Reshaping a nanobody against transcriptional coactivator p15

The target was a protein from Pancrustacea, the group that includes insects and crustaceans, containing a transcriptional coactivator p15 (PC4) C-terminal domain. The site combined residues in several strands with loop residues, many of them near the start of the chain. Every structure and binding effect described here was computed, and none was measured.

Target sequence: MPCQGLERNPPAEKKAKMADRTNDKEPTWVLQGKKLLKVREFKGKVYVDIREFYEKNGELLPGKKGISLTPEQWRKLLSVGEEVNETVSSMC

Starting nanobody sequence: QVQLQESGGGLVQPGGSLRLSCAASGFTFGVLQESWVRQAPGEGREWVSDIDVRGGVKFYADSVKGRFTIARDNVKNTLYLLMDSLKSDDTAVYYCARIALYVAGGETSVKLHWGQGTQVTVSS

Here is the predicted structure of the unmutated complex.
Amino acid sequence: MPCQGLERNPPAEKKAKMADRTNDKEPTWVLQGKKLLKVREFKGKVYVDIREFYEKNGELLPGKKGISLTPEQWRKLLSVGEEVNETVSSMC
Amino acid sequence: QVQLQESGGGLVQPGGSLRLSCAASGFTFGVLQESWVRQAPGEGREWVSDIDVRGGVKFYADSVKGRFTIARDNVKNTLYLLMDSLKSDDTAVYYCARIALYVAGGETSVKLHWGQGTQVTVSS
Repeated sequence: MPCQGLERNPPAEKKAKMADRTNDKEPTWVLQGKKLLKVREFKGKVYVDIREFYEKNGELLPGKKGISLTPEQWRKLLSVGEEVNETVSSMC
Repeated sequence: QVQLQESGGGLVQPGGSLRLSCAASGFTFGVLQESWVRQAPGEGREWVSDIDVRGGVKFYADSVKGRFTIARDNVKNTLYLLMDSLKSDDTAVYYCARIALYVAGGETSVKLHWGQGTQVTVSS
């Protein structure tokens, strides 16, 4: 099966399109469906949380499956991103 | 108060095409993702396609890949699903859905809003 589940159009990504992020205590991105990426602070430390959320009364709440990364771990993830992308493409 | 209303469903023959629309009204600050989700009788909800509002990245379920296209008209604040090469397995109620970020009183919440649904029936 070819890996065609994710279609990428190169968007014009700018911080201005993310209005109100400076007032946001937990900036949030949606990866797909109810899988969210949040940047949050806990006890003075910053984390990047990637997690499946569940719906309760119209609100999305964090589920049990996910991972919280430190900023260093996040930067390591980004540093391998191109190679991971190439590997994913080669396995299609 | 956000309201989502789908339209464009109906009865169509296998191999046919339909275009679904989802009009949004009310406050819609902080929209992160818009989606089409379908539910056939007696089955759970299937996330058919997503569009990331900020980046325009699109997702399609394997069951519809190559046949369905998600699109957005920012001027009309309307989400579309173009459905081609329809099969009987595509028969379902189709809902649009929005994930939005809300900030009130210094607190952040993420909410999922559902439309009313539109019936698509593919039969010979």

Numbering runs sequentially along each chain, with no antibody scheme. The binder, a 124-residue nanobody, met the target with its three binding loops, CDR1 to CDR3, and parts of its framework. Each trial made one or two substitutions in the running best, which at first was this starting design.

Trial 1 made K58→I in CDR2, and the modelled interaction stayed about the same. The lysine's backbone had been hydrogen-bonded to that of target E7, whereas isoleucine only grazed target L31. The binder moved, and its Q33 and T108 also lost hydrogen bonds. The contacts do not explain why these losses were tolerated. K58 stayed.

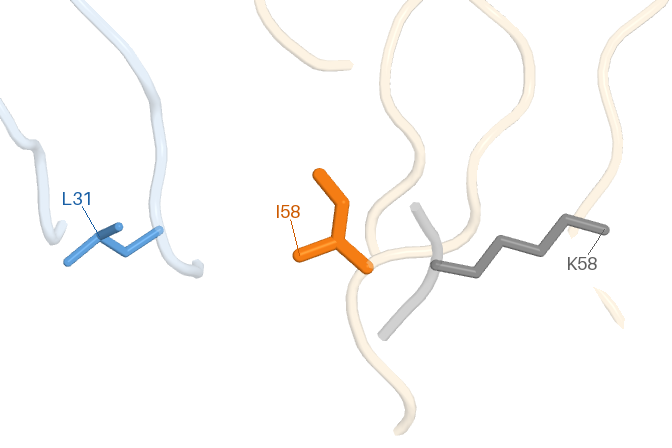
K58→I near target L31, with the old binder laid onto the new pose, the old side chain gray, the new one orange and the target's residues blue. The close-ups each come from a single predicted structure, whose polar contacts are dashed; some don't hold up in repeat predictions, and the text doesn't count them.

In trial 2, R54→S in CDR2 left the modelled interaction essentially unchanged. Arginine had rested against target M18 and W29, with its positive charge close to that of target R21. The small, neutral serine met target K17 instead. Relief from repulsion may have offset the lost packing, and R54 was retained.

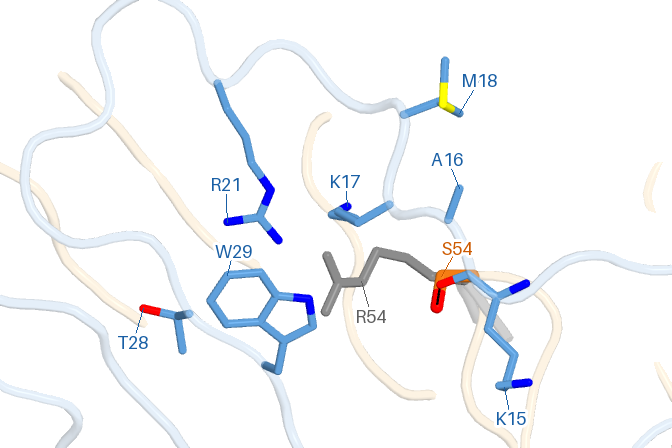
R54→S among target K17, M18, R21 and W29.

Trial 3 introduced Q33→T in CDR1, and the modelled interaction got stronger. Glutamine had touched target V30 and hydrogen-bonded to the backbone of target G33. Threonine kept only the V30 contact as the pose adjusted. Its shorter side chain, with a methyl group suited to valine, may have let the binder settle more comfortably. This variant became the running best.

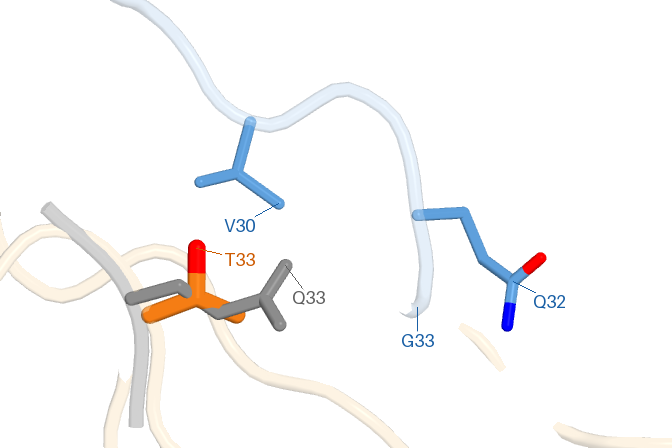
Q33→T beside target V30, Q32 and G33.

Trial 4 paired R54→E with F59→W, both in CDR2, and gave a weaker modelled interaction. R54 had no consistent partner by then, and glutamate merely brushed target A16 and K17. Tryptophan lay against target Q32 as phenylalanine had, but the pose changed and binder D50 lost its hydrogen bond to Q32. The larger ring may have disturbed that bond, though neither substitution was tested alone. Both were dropped.

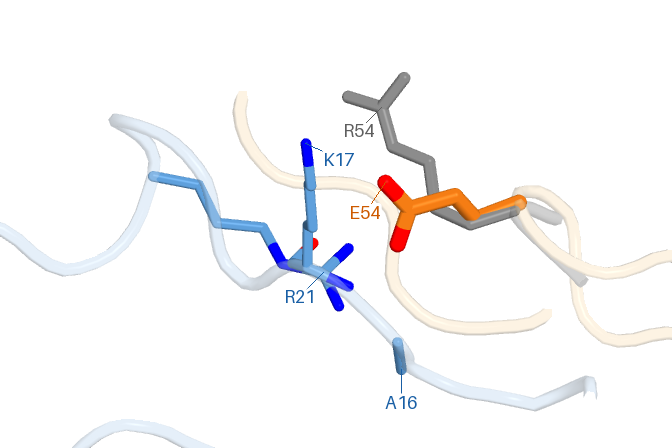
R54→E near target A16, K17 and R21, with the old binder overlaid on the new pose.

With G55→T in CDR2 and V103→T in CDR3, trial 5 strengthened the modelled interaction. Position 55 had no regular contact before or after, and position 103 traded a faint touch on target D24 for one on N23. The binder repositioned, bringing its R54 against target K17 and its S109 against target E59. The benefit may therefore have been indirect, and it cannot be assigned to either threonine. Both were carried forward.

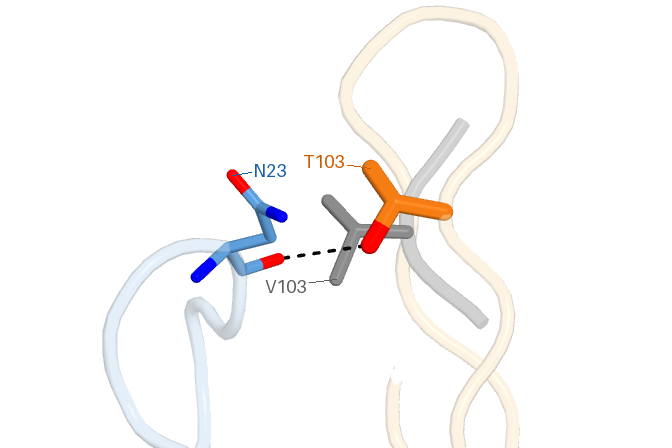
V103→T near target N23, with the old binder overlaid on the new pose.

Trial 6 placed T108→R in CDR3, and the modelled interaction held level. Threonine had only skimmed target N23 and K25, while the longer, positive arginine formed a salt bridge with target D24. Meanwhile binder R54 came away from target K17. The two effects may have cancelled, or the bridge may have offered little over contact with water. T108 remained.

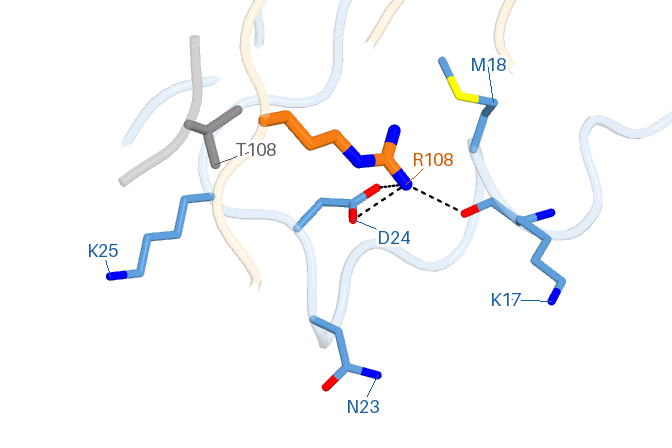
T108→R beside target N23, D24 and K25.

Trial 7 combined L32→D in CDR1 with R54→K in CDR2. The modelled interaction became much weaker. Leucine had covered target T28 and V30, but aspartate reached only V30, and position 54 exchanged packing against target K17 for a glancing touch on M18. In the altered pose, binder T33 left target V30 and binder S109 left target E59, although new hydrogen bonds formed to target D24 and K25. A charge pressed against nonpolar V30 is a plausible cause, but the pair does not isolate it. Neither was kept.

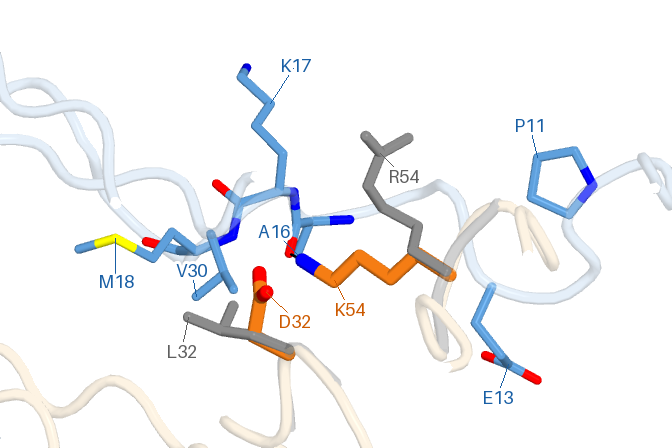
L32→D and R54→K with target K17, M18 and V30, the old binder overlaid on the new pose.

Trial 8 applied K58→I to the updated running best, with no appreciable change in the modelled interaction. Lysine was now scarcely in contact with target E7, and isoleucine, after a change in pose, was just as loosely placed by target E7 and R8. There seemed to be little to lose, and lysine stayed.

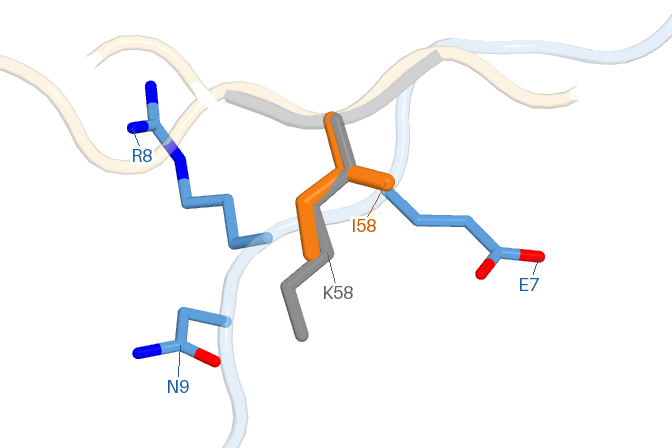
K58→I near target E7, R8 and N9, with the old binder overlaid on the new pose.

In trial 9, T33→W in CDR1 and L112→T in CDR3 greatly weakened the modelled interaction. T33 had sat against target V30. L112 had packed against target E55 and L60 while its backbone hydrogen-bonded to that of target G58. The variant could not be placed reliably, so its contacts are unknown. Tryptophan may have been too bulky, threonine too short to cover L60, or both. The pair was discarded.

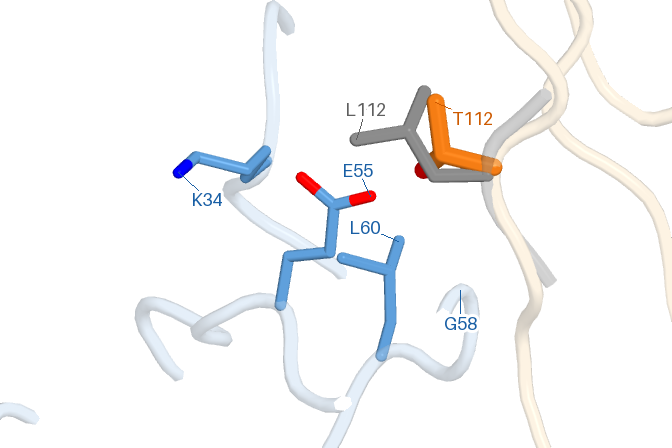
L112→T laid onto the earlier pose, with target E55, G58 and L60.

Trial 10 made V31→K in CDR1 and D50→T in CDR2, and the modelled interaction was far weaker. V31 had lacked a stable partner, but D50 had hydrogen-bonded to target Q32 and the backbone of target G33. No dependable pose emerged. Threonine probably could not reproduce the bonding of aspartate's carboxylate, although the added lysine may also have hurt. The running best stood.

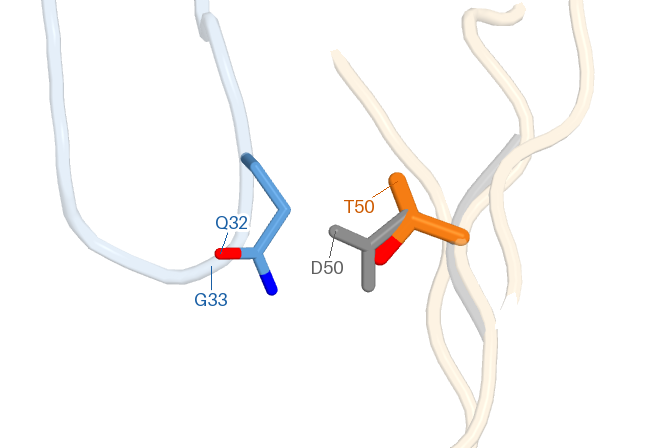
D50→T laid onto the earlier pose, with target Q32 and G33.

Trial 11 tested T33→I alone. The modelled interaction weakened sharply, and the binder no longer had a well-defined position. Isoleucine might seem a natural partner for target V30, which threonine had touched, but it is larger and lacks the hydroxyl. Since glutamine had also fared worse than threonine, this spot appeared to suit a compact side chain, perhaps with some polarity. T33 was kept.

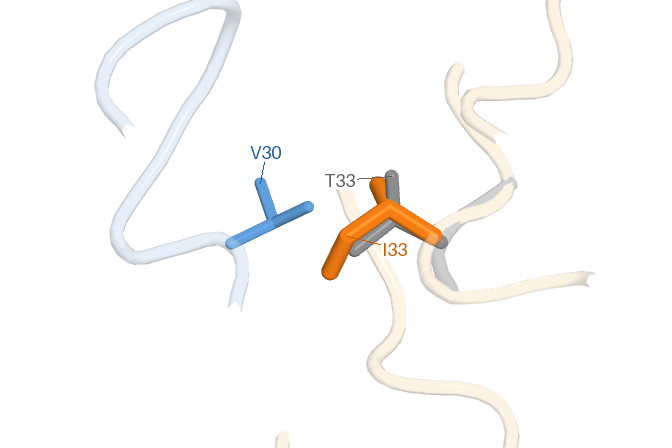
T33→I laid onto the earlier pose, beside target V30.

After K58→P in trial 12, the modelled interaction was about as strong as before. Proline gave up lysine's faint contact with target E7, the binder moved, and its R54 parted from target K17. Proline restricts the backbone and removes a hydrogen-bond donor, so its acceptance suggested that this design asked little of position 58. It was not adopted.

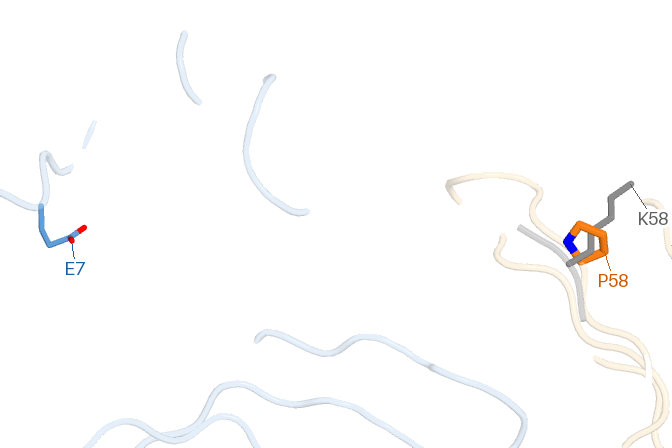
K58→P near target E7.

Trial 13 brought together I99→N and L112→R in CDR3, leaving the modelled interaction much weaker. Both original side chains had rested on target L60, with I99 also reaching target V30 and L112 target E55. The variant's placement was too uncertain to show whether arginine could pair with E55. Stripping the nonpolar cover from L60 is a likely explanation, with each substitution's share unknown. Both were rejected.

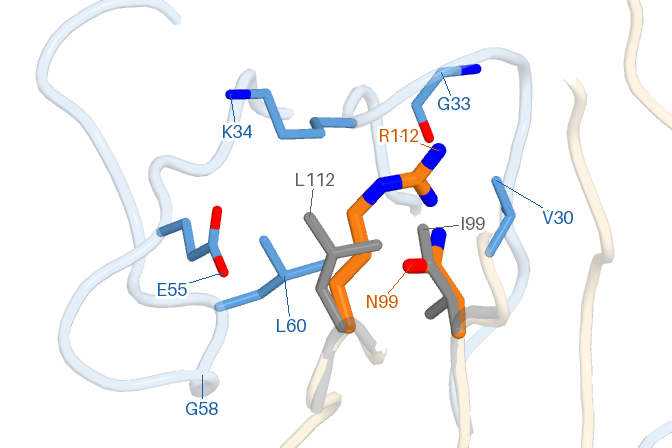
I99→N and L112→R laid onto the earlier pose, with target V30, E55 and L60.

Trial 14 joined V57→F in CDR2 with S109→K in CDR3, and the modelled interaction grew stronger. Valine had hardly reached target E7 and N9, whereas the larger phenylalanine packed against N9. Lysine kept serine's contact with target E59 and brought a complementary charge. Nearby, binder K58 gained a backbone hydrogen bond to N9, and binder K111 settled against E59. Either region could have supplied the gain, and both substitutions entered the running best.

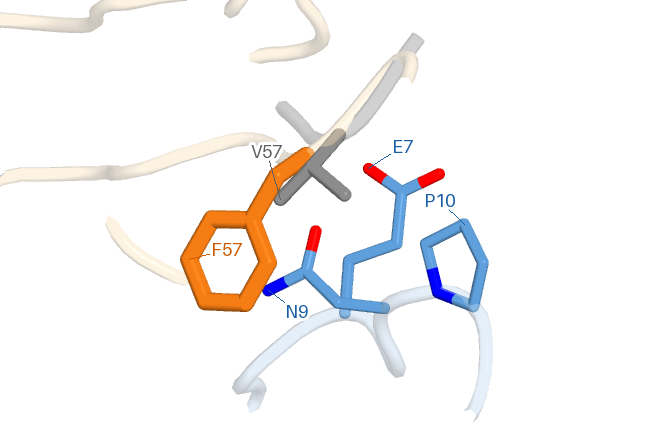
V57→F beside target E7, N9 and P10.

In trial 15, G106→N in CDR3 made no real difference to the modelled interaction. Glycine had lightly brushed target D24 and K25, and asparagine brushed only K25. The added amide apparently found no useful partner at this edge of the interface, and glycine stayed.

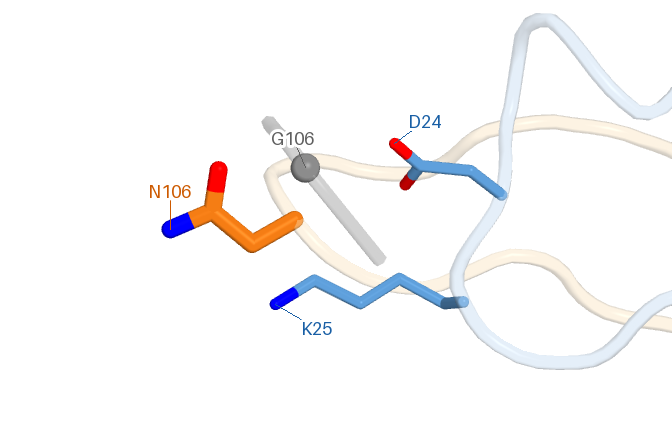
G106→N near target D24 and K25.

Trial 16 made F57→L in CDR2 and I99→L in CDR3. The modelled interaction came out far weaker. L57 almost lost touch with target N9, and binder K58 lost its hydrogen bond there, while binder K111 left target E59. L99 still met target V30 and L60, and CDR3 picked up contacts with target N23 and K25. Loosening around N9 may explain the result, but leucine branches differently from isoleucine and could also have fitted poorly at 99. Neither was retained.

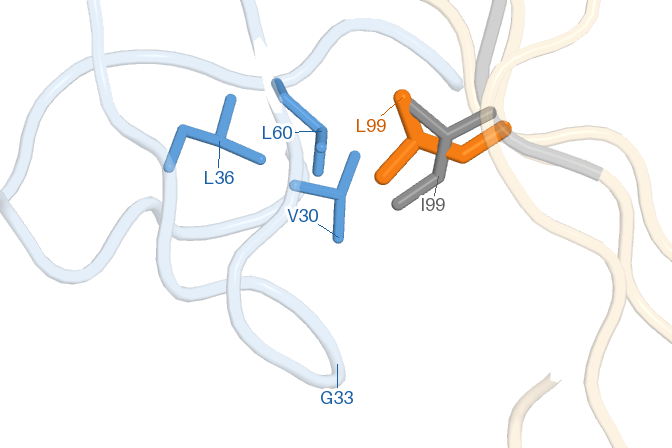
I99→L among target V30, G33, L36 and L60.

With F57→S and F59→R in CDR2, trial 17 weakened the modelled interaction by a wide margin. The two rings had lain against target N9 and Q32, respectively. Serine made no lasting contact, and arginine only grazed target V30 and L31. As the binder shifted, its framework W47 slid from target G33 and K34 onto Q32, and its D50 lost the Q32 hydrogen bond. A new bond from binder R54 to the backbone of target T28 apparently could not compensate. Both phenylalanines stayed.

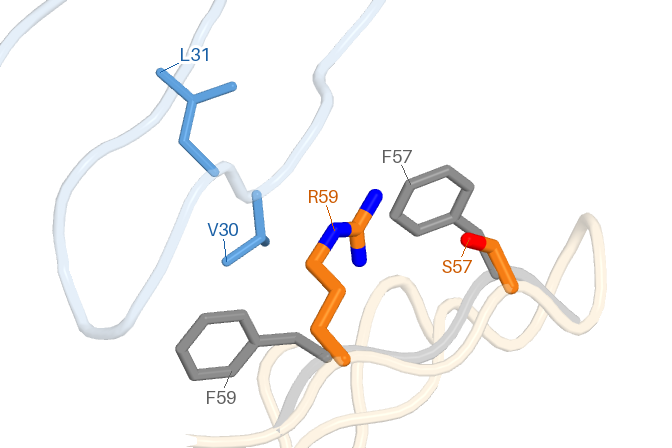
F57→S and F59→R with target V30 and L31, the old binder overlaid on the new pose.

Trial 18 introduced T33→N in CDR1 and I99→N in CDR3, and the modelled interaction got much weaker. Both asparagines still touched target V30, but N99 lost target L60 and hydrogen-bonded to the backbone of target G33. Binder K109 gained a salt bridge with target E59 as binder K111 withdrew from it. Polar amides are costly to bury against valine, which may have outweighed the new bonds. The pair was set aside.

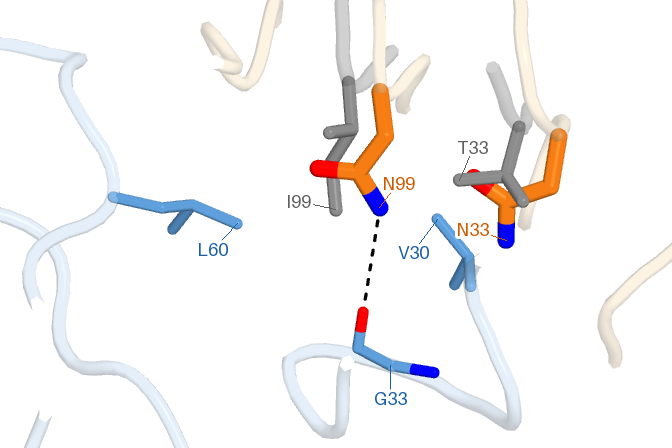
T33→N and I99→N with target V30, G33 and L60.

Trial 19 combined F57→R and F59→T in CDR2, producing a weaker modelled interaction. The new side chains still packed against target N9 and Q32, respectively, yet binder K58 lost its backbone hydrogen bond to N9 and binder D50 its bond to Q32. The phenylalanines may have helped hold these neighbours in bonding position, though their roles were not separated. The running best was unchanged.

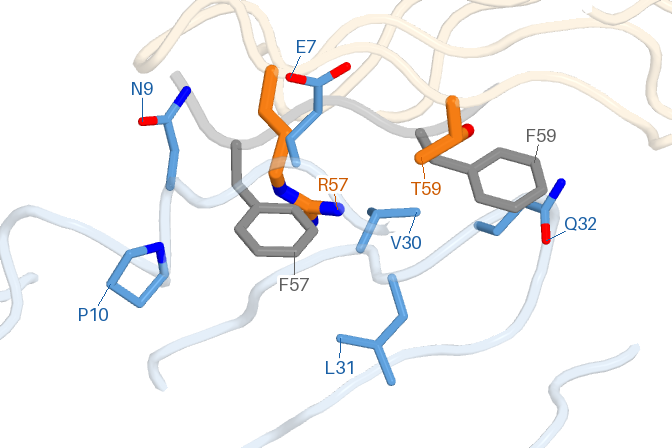
F57→R and F59→T with target N9, P10, V30 and Q32.

The best design overall came from trial 14 and carried Q33→T, G55→T, V57→F, V103→T and S109→K. Its modelled interaction was far stronger than that of the start, and its interface was predicted with moderate confidence.

Final nanobody sequence: QVQLQESGGGLVQPGGSLRLSCAASGFTFGVLTESWVRQAPGEGREWVSDIDVRTGFKFYADSVKGRFTIARDNVKNTLYLLMDSLKSDDTAVYYCARIALYTAGGETKVKLHWGQGTQVTVSS

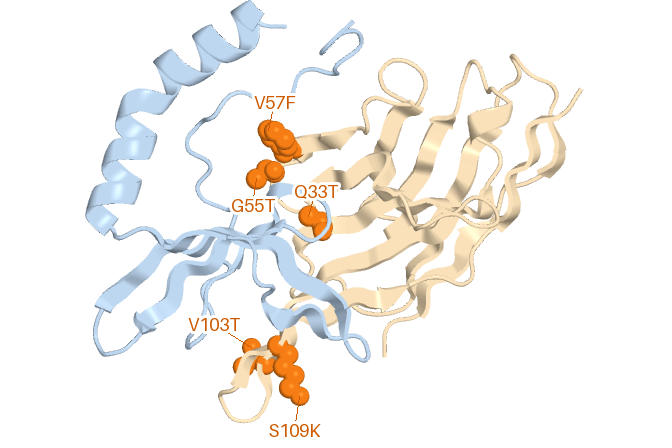
The whole final complex, with the target pale blue, the binder pale orange and side chains that differ from the start as orange spheres.

Against this target, the predictions favor nonpolar cover for the strand residues V30 and L60. Binder L32 and T33 met V30, binder V110 and L112 met L60, and binder I99 spanned the two. V110 and L112 also made backbone hydrogen bonds with target L60 and G58, respectively. Compact threonine was the best residue tried at 33. Every variant with a polar or charged residue at 32, 99 or 112 had a much weaker modelled interaction, although each carried two substitutions.

Around that core, the predictions favor aspartate at binder position 50 to bond with target Q32 and G33, and phenylalanines at 57 and 59 to lie against target N9 and Q32. Lysine at 109 appeared to suit target E59. These preferences also rest on paired substitutions. In the binder's framework, W47 covered target G33 and K34, while Y60 and W114 hydrogen-bonded to target E7 and E55, respectively, though none was varied.

Single substitutions at binder positions 54, 58, 106 and 108 made little difference in the designs where they were tried. What the predictions argue against is adding bulk at 33, disturbing the bonds of D50, or trading nonpolar packing over target V30 and L60 for extra polar contacts.